Side-chain changes in an antibody Fv modelled against a PqqD family chaperone

The target was a lasso peptide biosynthesis PqqD family chaperone from Actinomycetes: MSVSLAAHVTVVDTDGDAMVLLDERTGKYRQLNPTGALVLRLLLRGATAEDAAAALAERYPQAGAGAGEDVARLLGALRQAGLLRH

The starting binder was an antibody Fv: VH: EVQLVESGGDLVKPGGSLKLSCAASGFTFSKYEMSWVRQTPDKRLEWVATINKNGEVKYYPDTVKGRFTISRDNAKNTLYLQMSSLKSEDTAMYYCTRDGIPSRDYETKETYWGQGTSVTVSS VL: NIMMTQSPSSLAVSAGEKVTMNCKSSQSLLFSRYKTNFLAWYQQKPGQSPKLLIYWDSKRASGVPDRFTGSGSGTDFTLTISSVQTEDLAVYYCHQDYLLPPWTFGGGTKLEIK

Predicted structure:
């Protein structure tokens, strides 16, 4: 199942590897650190959660075996915040 | 058969603006990332912008960031590039491309390019 | 920020000869999960737009003749044309699309047929 942002959410460009999501309904921002940004950008490009976890582990070796849980946690947090499409 | 047809290239003065279009056919446009790539007179190829399939995420190199905006209309199967604050170094042939994605579920990993539209920025 | 360097910048050979051209990336293009390098080769014939020849360092695109072979390891990649045909007159570009942008092209290798 592909991941997409809710219609009212935009990505605000930032310097470096971080990523900022703007909820245009509320005017609130959510900042993702470099690891979260890597994962979400890959998912929005159509990568599977498993592929995103593999890329996370490769780019940030300290994530290791926990990368799959990190991806799931990020997705859960974004869904709970209403930032992903249903 | 995949077809990408660019239009809107023109001669403009430095500081000017221009909007390019790319009409897509022969594939399900809304399933694919799309890009603009330019070829400068010295034949170098430079990636210029990419937009994901739903239009949520846009990427730009530092050379055009803040001046160019990529967009798409999935109902019209059309990709756009709005260019502003044009400089002489933006002179190039601009190509529309259909990109692949890093996934095994992709229908095909192959990229396709249009014939290009020419932009000249000169006083 | 991945730099792509191609060599030679140009070469000329007779039809039927074997040609090898090189591309180097400033960092690894390997995605370990697929055991695949995100490296592509493009052909641009005079007056035409670029056309994909090879993706994932060694996979031929649809309709590309068997004489075109891509290979590579880590940061070093080659395109080989086993028996050059007159229609192979072109500039050849390597390109990386490793994970996330910026994505970059090599400077090209111009192939001429004597």
């Amino acid at each position: 199942m592909s991941v997409s942002l809710a219609a009212h959410v935009t990505v605000v460009d930032t310097d470096g590897d971080a990523m900022v999501l703007l909820d245009e309904r509320t005017g609130k921002y959510r900042q993702l650190n470099p690891t979260g940004a890597l994962v979400l950008r890959l998912l929005l490009r159509g990568a599977t959660a498993e592929d995103a976890a593999a890329a996370l582990a490769e780019r940030y070796p300290q994530a290791g075996a926990g990368a799959g849980e990190d991806v799931a946690r990020l997705l859960g947090a974004l869904r709970q915040a209403g930032l992903l499409r249903h | 058969e995949v077809q990408l047809v660019e239009s809107g290239g023109d001669l403009v003065k430095p500081g000017g603006s221009l909007k390019l279009s790319c009409a897509a056919s022969g594939f399900t446009f809304s399933k694919y990332e799309m890009s603009w790539v330019r070829q400068t007179p010295d034949k170098r190829l430079e990636w210029v912008a990419t937009i994901n399939k739903n239009g949520e995420v846009k990427y730009y190199p530092d050379t055009v960031k803040g001046r160019f905006t990529i967009s798409r209309d999935n109902a019209k199967n059309t990709l756009y590039l709005q260019m502003s604050s044009l400089k002489s170094e933006d002179t190039a042939m601009y190509y529309c491309t259909r990109d692949g994605i890093p996934s095994r579920d992709y229908e095909t990993k192959e990229t396709y390019w249009g014939q290009g539209t020419s932009v000249t920025v000169s006083s | 920020n991945i730099m792509m360097t191609q060599s030679p910048s140009s070469l000329a050979v007779s039809a039927g000869e074997k040609v090898t051209m090189n591309c180097k990336s400033s960092q690894s293009l390997l995605f370990s999960r697929y055991k695949t390098n995100f490296l592509a080769w493009y052909q641009q014939k005079p007056g035409q737009s670029p056309k994909l020849l090879i993706y994932w360092d060694s996979k031929r695109a649809s309709g590309v003749p068997d004489r075109f072979t891509g290979s590579g390891s880590g940061t070093d990649f080659t395109l080989t044309i086993s028996s050059v045909q007159t229609e192979d007159l072109a500039v050849y570009y390597c390109h990386q699309d490793y994970l996330l942008p910026p994505w970059t092209f090599g400077g090209g290798t111009k192939l001429e047929i004597k």

Binder residues carry the prefix H: (heavy chain) or L: (light chain), and target residues carry none. Numbering is sequential along each chain and follows no antibody scheme.

The site centred on two helical stretches. One presented L38, L42 and L44 beside the basic R41 and R45; the other presented A54 and A55 among the acidic E50, D51 and E58. CDR-H2 faced the first and the loop residues S4 and L5, CDR-L1 faced the second, and CDR-L3 spanned both. All structures and effects on binding described here were computed, and none was measured. At each step a script changed the baseline, meaning the best design so far.

1. H:E56D shortened a CDR-H2 glutamate that lay against S4 and L5 and hydrogen-bonded to the L5 backbone. The variant was predicted to bind far worse and was discarded. It could not be placed reliably on the target, suggesting that the starting interface was sensitive to side-chain reach here, even with charge preserved.

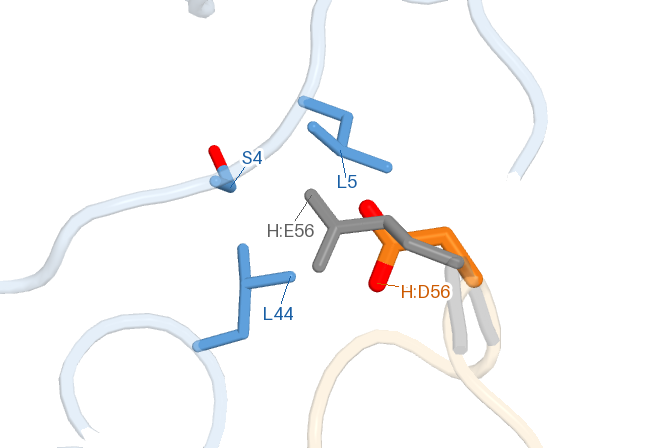
H:E56D is shown with S4, L5 and L44, with the old side chain gray, the new one orange and target residues blue. The close-ups each come from a single predicted structure, whose polar contacts are dashed; only those that persist from model to model count as bonds in the text.

2. H:Y59E replaced a CDR-H2 tyrosine that rested on R41. The variant outperformed the baseline in silico and took its place. The glutamate formed a salt bridge with R41, which apparently favored a complementary charge over an aromatic ring, although L:R33 lost its bridge to E50.

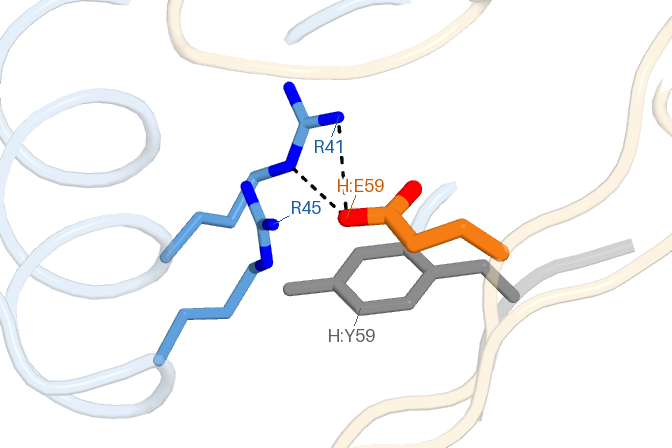
H:Y59E is shown with R41 and R45.

3. L:L100N put a small amide in place of the CDR-L3 leucine nestled against L38, R41 and L42. It was far inferior by the score and was dropped. No dependable binding mode emerged, probably because asparagine matched this largely nonpolar patch poorly.

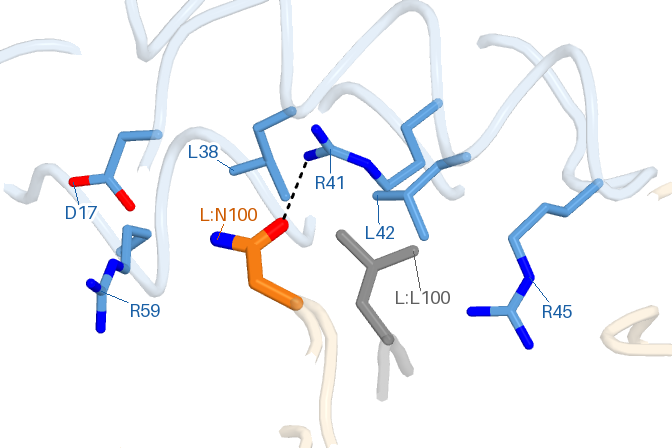
L:L100N is shown near L38, R41, L42 and R45.

4. H:E56I substituted a branched hydrocarbon for the glutamate, which now touched S4 and still bonded to the L5 backbone. The variant underperformed heavily in silico, and the baseline stood. Its placement was uncertain, plausibly because an isoleucine side chain cannot accept a hydrogen bond.

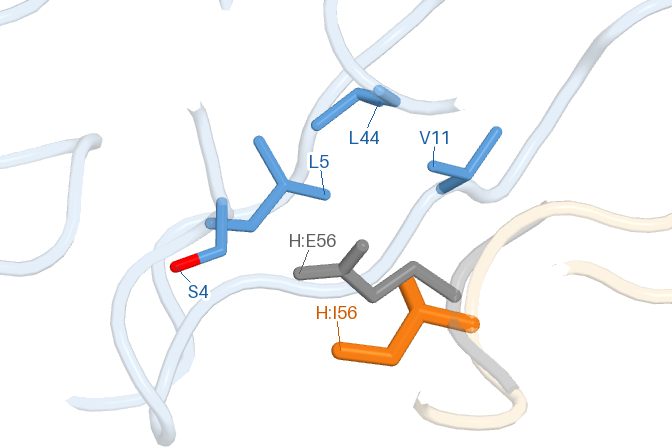
H:E56I is laid onto the earlier design's pose, beside S4, L5, V11 and L44.

5. H:E56L tried leucine at the same contact with S4 and L5. Predicted binding was far worse, and the change was rejected. The complex again lacked a reliable arrangement, implicating loss of the polar group more than a particular branching pattern.

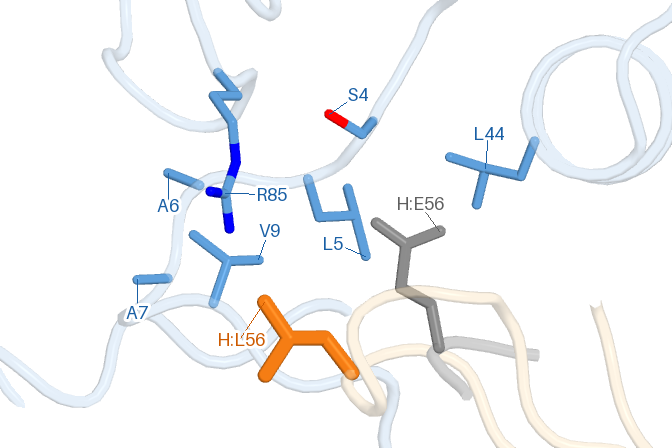
H:E56L is shown near S4, L5, A6 and L44.

6. L:R33K and L:W103D were made together. The CDR-L1 arginine had touched E50, D51 and A54 and paired with D51, while the CDR-L3 tryptophan lay against R45. The variant was about level by the score and was not adopted. Lysine kept the D51 salt bridge and the A54 contact, whereas aspartate found no lasting partner. A new contact between L:P101 and R45 may have offset the missing ring.

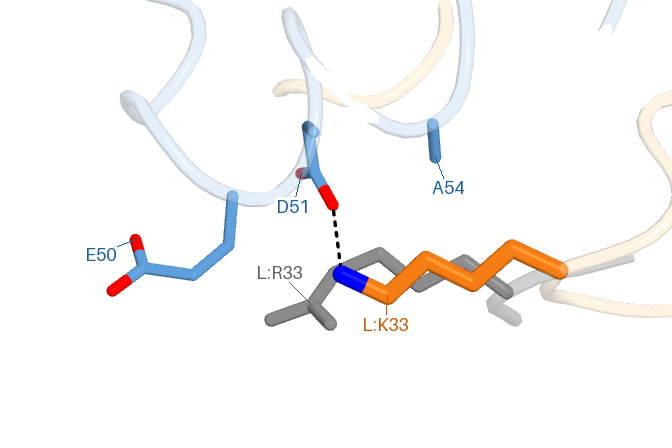
L:R33K is shown with E50, D51 and A54.

7. L:F31G and L:Y34R removed two CDR-L1 rings, the first covering D51, A54 and A55, the second touching and hydrogen-bonding to D51. Predicted binding was about the same, so the baseline remained. Neither new residue engaged the target steadily, and the binder shifted, losing the L:S32 bonds to E58 and the H:E56 contact with S4. New CDR-H2 contacts with R41, L44 and R45 perhaps compensated.

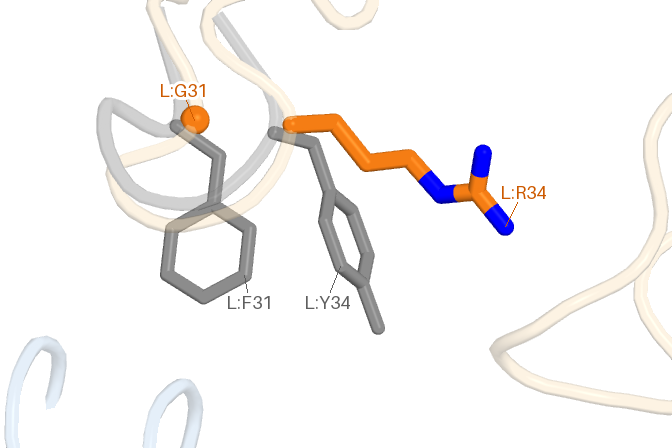
L:F31G and L:Y34R are shown with the old binder laid onto the new pose.

8. L:L100K introduced a positive charge where leucine met L38, R41 and L42. The variant greatly underperformed in silico and was set aside. It gave no trustworthy pose; a charge among leucines and beside an arginine was probably unfavorable.

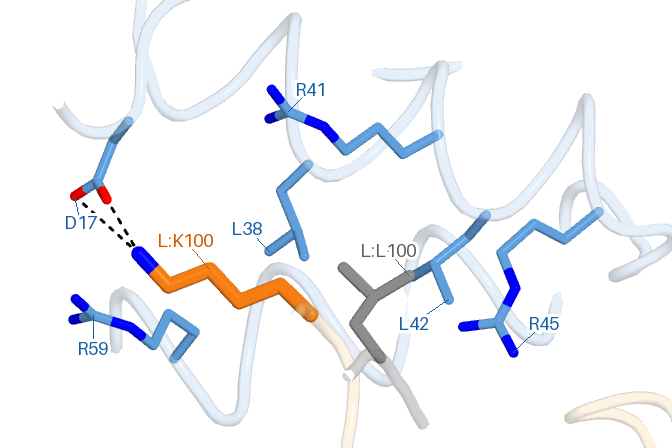
L:L100K is shown near L38, R41, L42 and R45.

9. H:V57L enlarged a CDR-H2 valine whose only partner was L44. The variant was predicted to bind far better and became the baseline. Leucine reached R41 and R45 as well as L44, and its extra length probably covered more of the arginines' nonpolar stems.

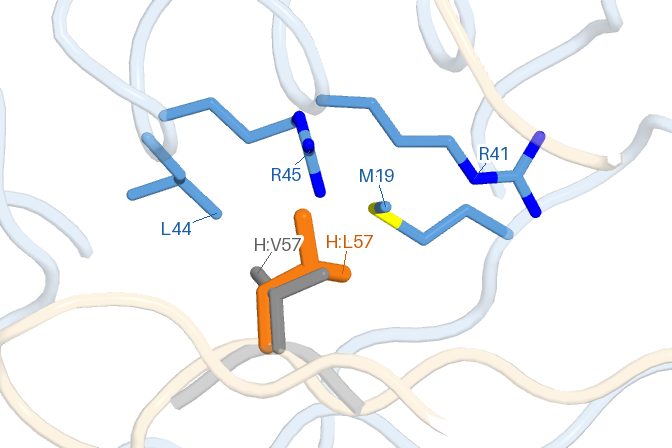
H:V57L is shown with M19, R41, L44 and R45.

10. L:S32A and L:L100H changed a CDR-L1 serine bonded to E58 through both backbone and side chain, along with the leucine on L38, R41 and L42. The pair was far inferior by the score and was discarded. Alanine retained only the backbone bond, while histidine left the leucine's patch to touch and hydrogen-bond to R59. Vacating that patch was the likelier cause, given steps 3 and 8, but the changes were not separated.

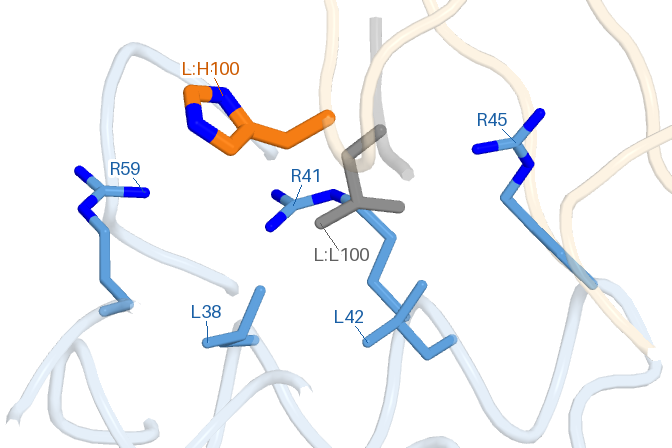
L:L100H is shown with L38, R41, L42, R45 and R59.

11. L:F31W and L:L100M altered the phenylalanine spanning D51, A54, A55 and E58 and the leucine on L38, R41 and L42. The variant underperformed in silico and was not kept. Tryptophan touched only D51 and A54, methionine missed L42, and L:R33 lost its D51 salt bridge. Despite new heavy-chain contacts with S2, G46 and D51, the replacements seemed together to fit less well, although both were hydrophobic.

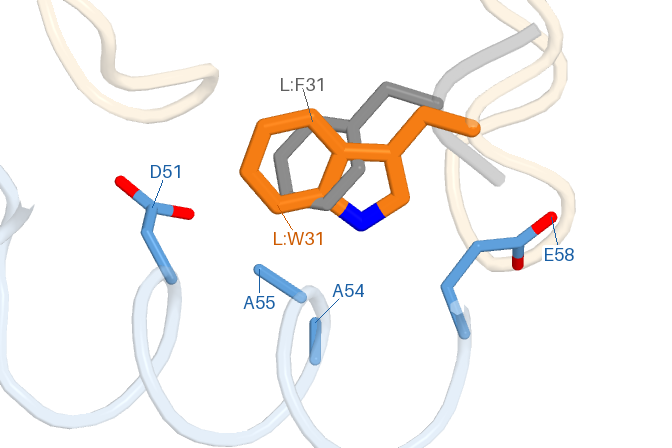
L:F31W is shown with D51, A54, A55 and E58.

12. H:E56D and H:I101W shortened the glutamate at S4 and L5 and enlarged a CDR-H3 isoleucine that had no persistent target contact. The variant was superior by the score, and both changes entered the baseline. Aspartate held L5 and its backbone bond. Tryptophan lay across L42, R45, G46, A47 and D51 and hydrogen-bonded to D51. This added surface may have supported the aspartate that fared poorly in step 1, but the background also differed, and H:I101W was never tested alone.

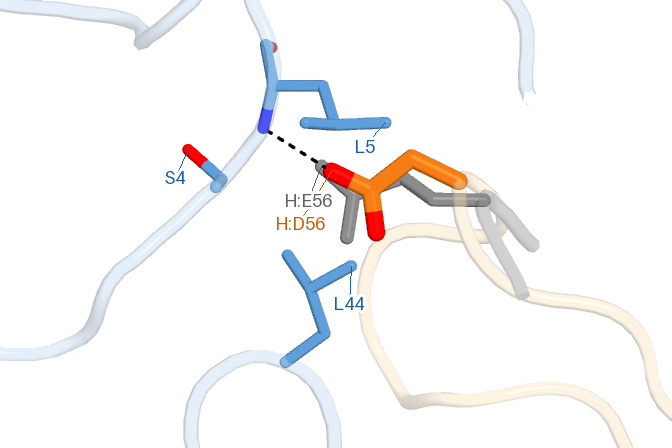
H:E56D is shown with S4, L5 and L44.

13. H:N52W and L:S32N replaced a CDR-H2 asparagine bonded to the L44 backbone and the serine bonded to E58. The pair was predicted to bind worse and was rejected. L:N32 preserved both E58 bonds, while H:W52 bonded to the R41 backbone instead and leaned on L44 and R45. Neighbouring residues also gained contacts, so the decline had no clear explanation, though losing the L44 bond may have mattered.

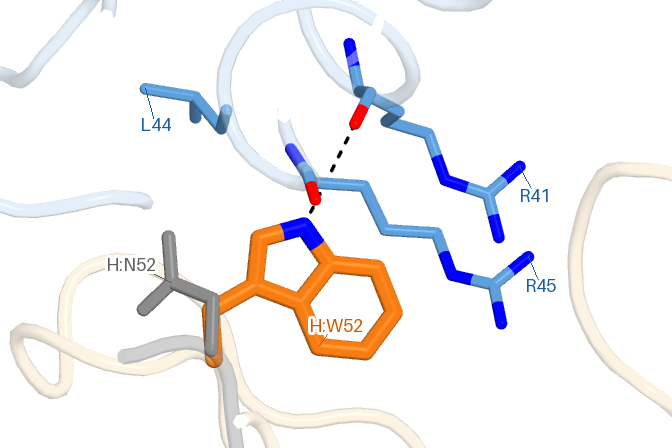
H:N52W is shown with R41, L44 and R45.

14. L:F31N exchanged the ring over D51, A54, A55 and E58 for an amide. It was inferior by the score, leaving the baseline intact. Asparagine only grazed E58, and H:W101 lost its hold on G46 and D51. The ring probably helped seat this pose, although step 7 showed that a shifted pose could do without it.

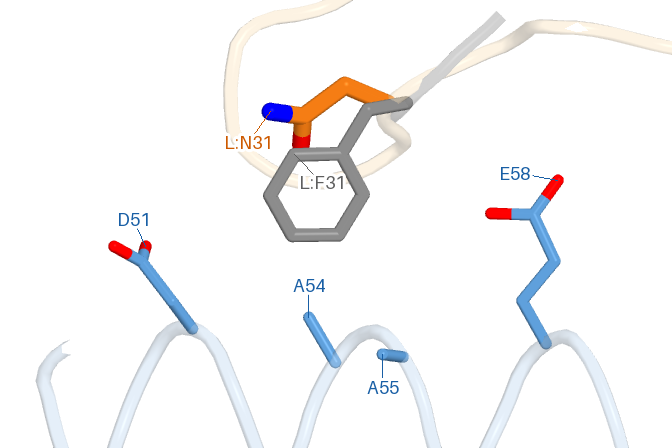
L:F31N is shown with D51, A54, A55 and E58.

15. L:P101E replaced a CDR-L3 proline in marginal contact with R41. The variant underperformed in silico and was dropped. Glutamate formed a salt bridge with R59, but H:W101 and L:F31 both lost contact with D51, which may have outweighed the new pairing.

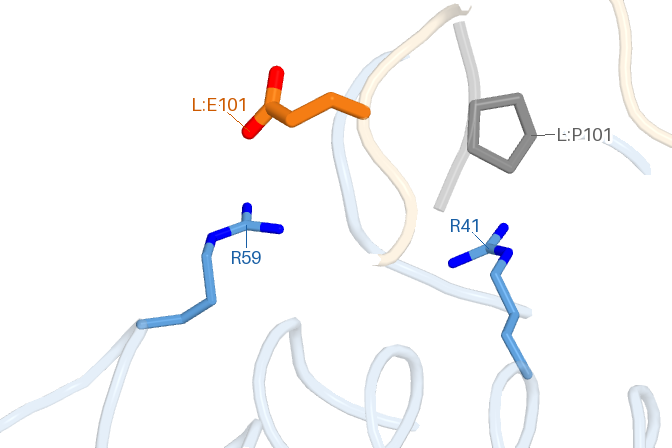
L:P101E is shown with R41 and R59.

16. L:S32G removed the side chain of the serine bonded to E58. The variant performed about equally in silico and was not carried forward. The backbone bond survived and H:K65 gained a salt bridge with D15, suggesting that the hydroxyl was dispensable.

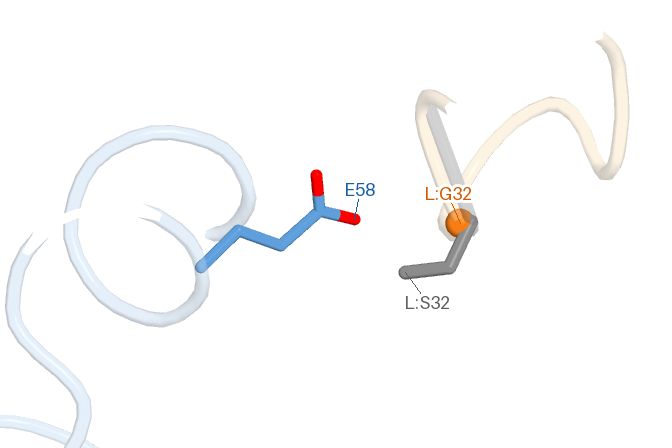
L:S32G is shown with E58.

17. L:Y34R, this time alone, replaced the tyrosine that touched and hydrogen-bonded to D51. Predicted binding was essentially unchanged, and the baseline was retained. Arginine formed a salt bridge with D51, apparently an even trade between polar interactions.

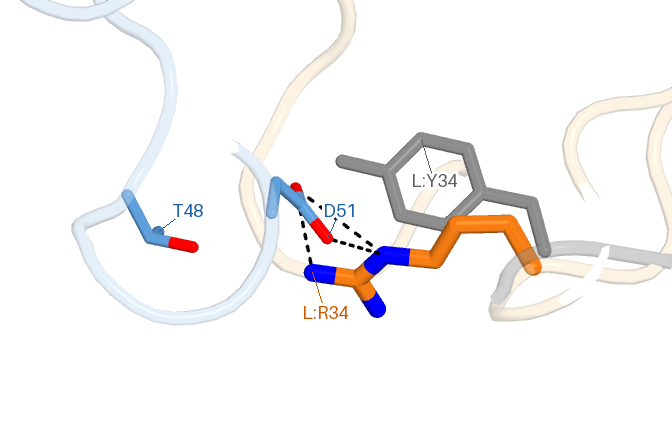
L:Y34R is shown with T48 and D51.

The best design came from step 12, carried H:E56D, H:V57L, H:Y59E and H:I101W, and was predicted to bind far better than the start, with a confidently modelled interface: VH: EVQLVESGGDLVKPGGSLKLSCAASGFTFSKYEMSWVRQTPDKRLEWVATINKNGDLKEYPDTVKGRFTISRDNAKNTLYLQMSSLKSEDTAMYYCTRDGWPSRDYETKETYWGQGTSVTVSS VL: NIMMTQSPSSLAVSAGEKVTMNCKSSQSLLFSRYKTNFLAWYQQKPGQSPKLLIYWDSKRASGVPDRFTGSGSGTDFTLTISSVQTEDLAVYYCHQDYLLPPWTFGGGTKLEIK

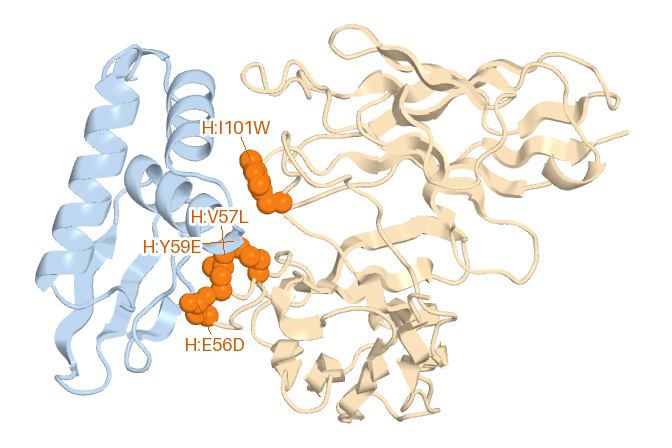
The final complex is shown with the target pale blue, the binder pale orange and the side chains that differ from the start as orange spheres.

Overall, the predictions favored nonpolar cover of the surface from L38 to R45, flanked by acids for its arginines. Leucine was preferred at L:100 and H:57, while H:E59 and H:E33 paired with R41 and R45, respectively. The best design also spread H:W101 between the helices and bonded to the target backbone through H:N52 and an acid at H:56, where aspartate succeeded only in a design containing that tryptophan. On the acidic helix, phenylalanine at L:31 suited A54 and A55, whereas L:32, L:33 and L:34 tolerated alternatives that kept a bond to E58 or D51.

The predictions disfavored polar or charged residues at L:100, aliphatic ones at H:56 and a small amide at L:31. They also argued against reaching for R59 at the expense of contacts with the leucine patch or D51.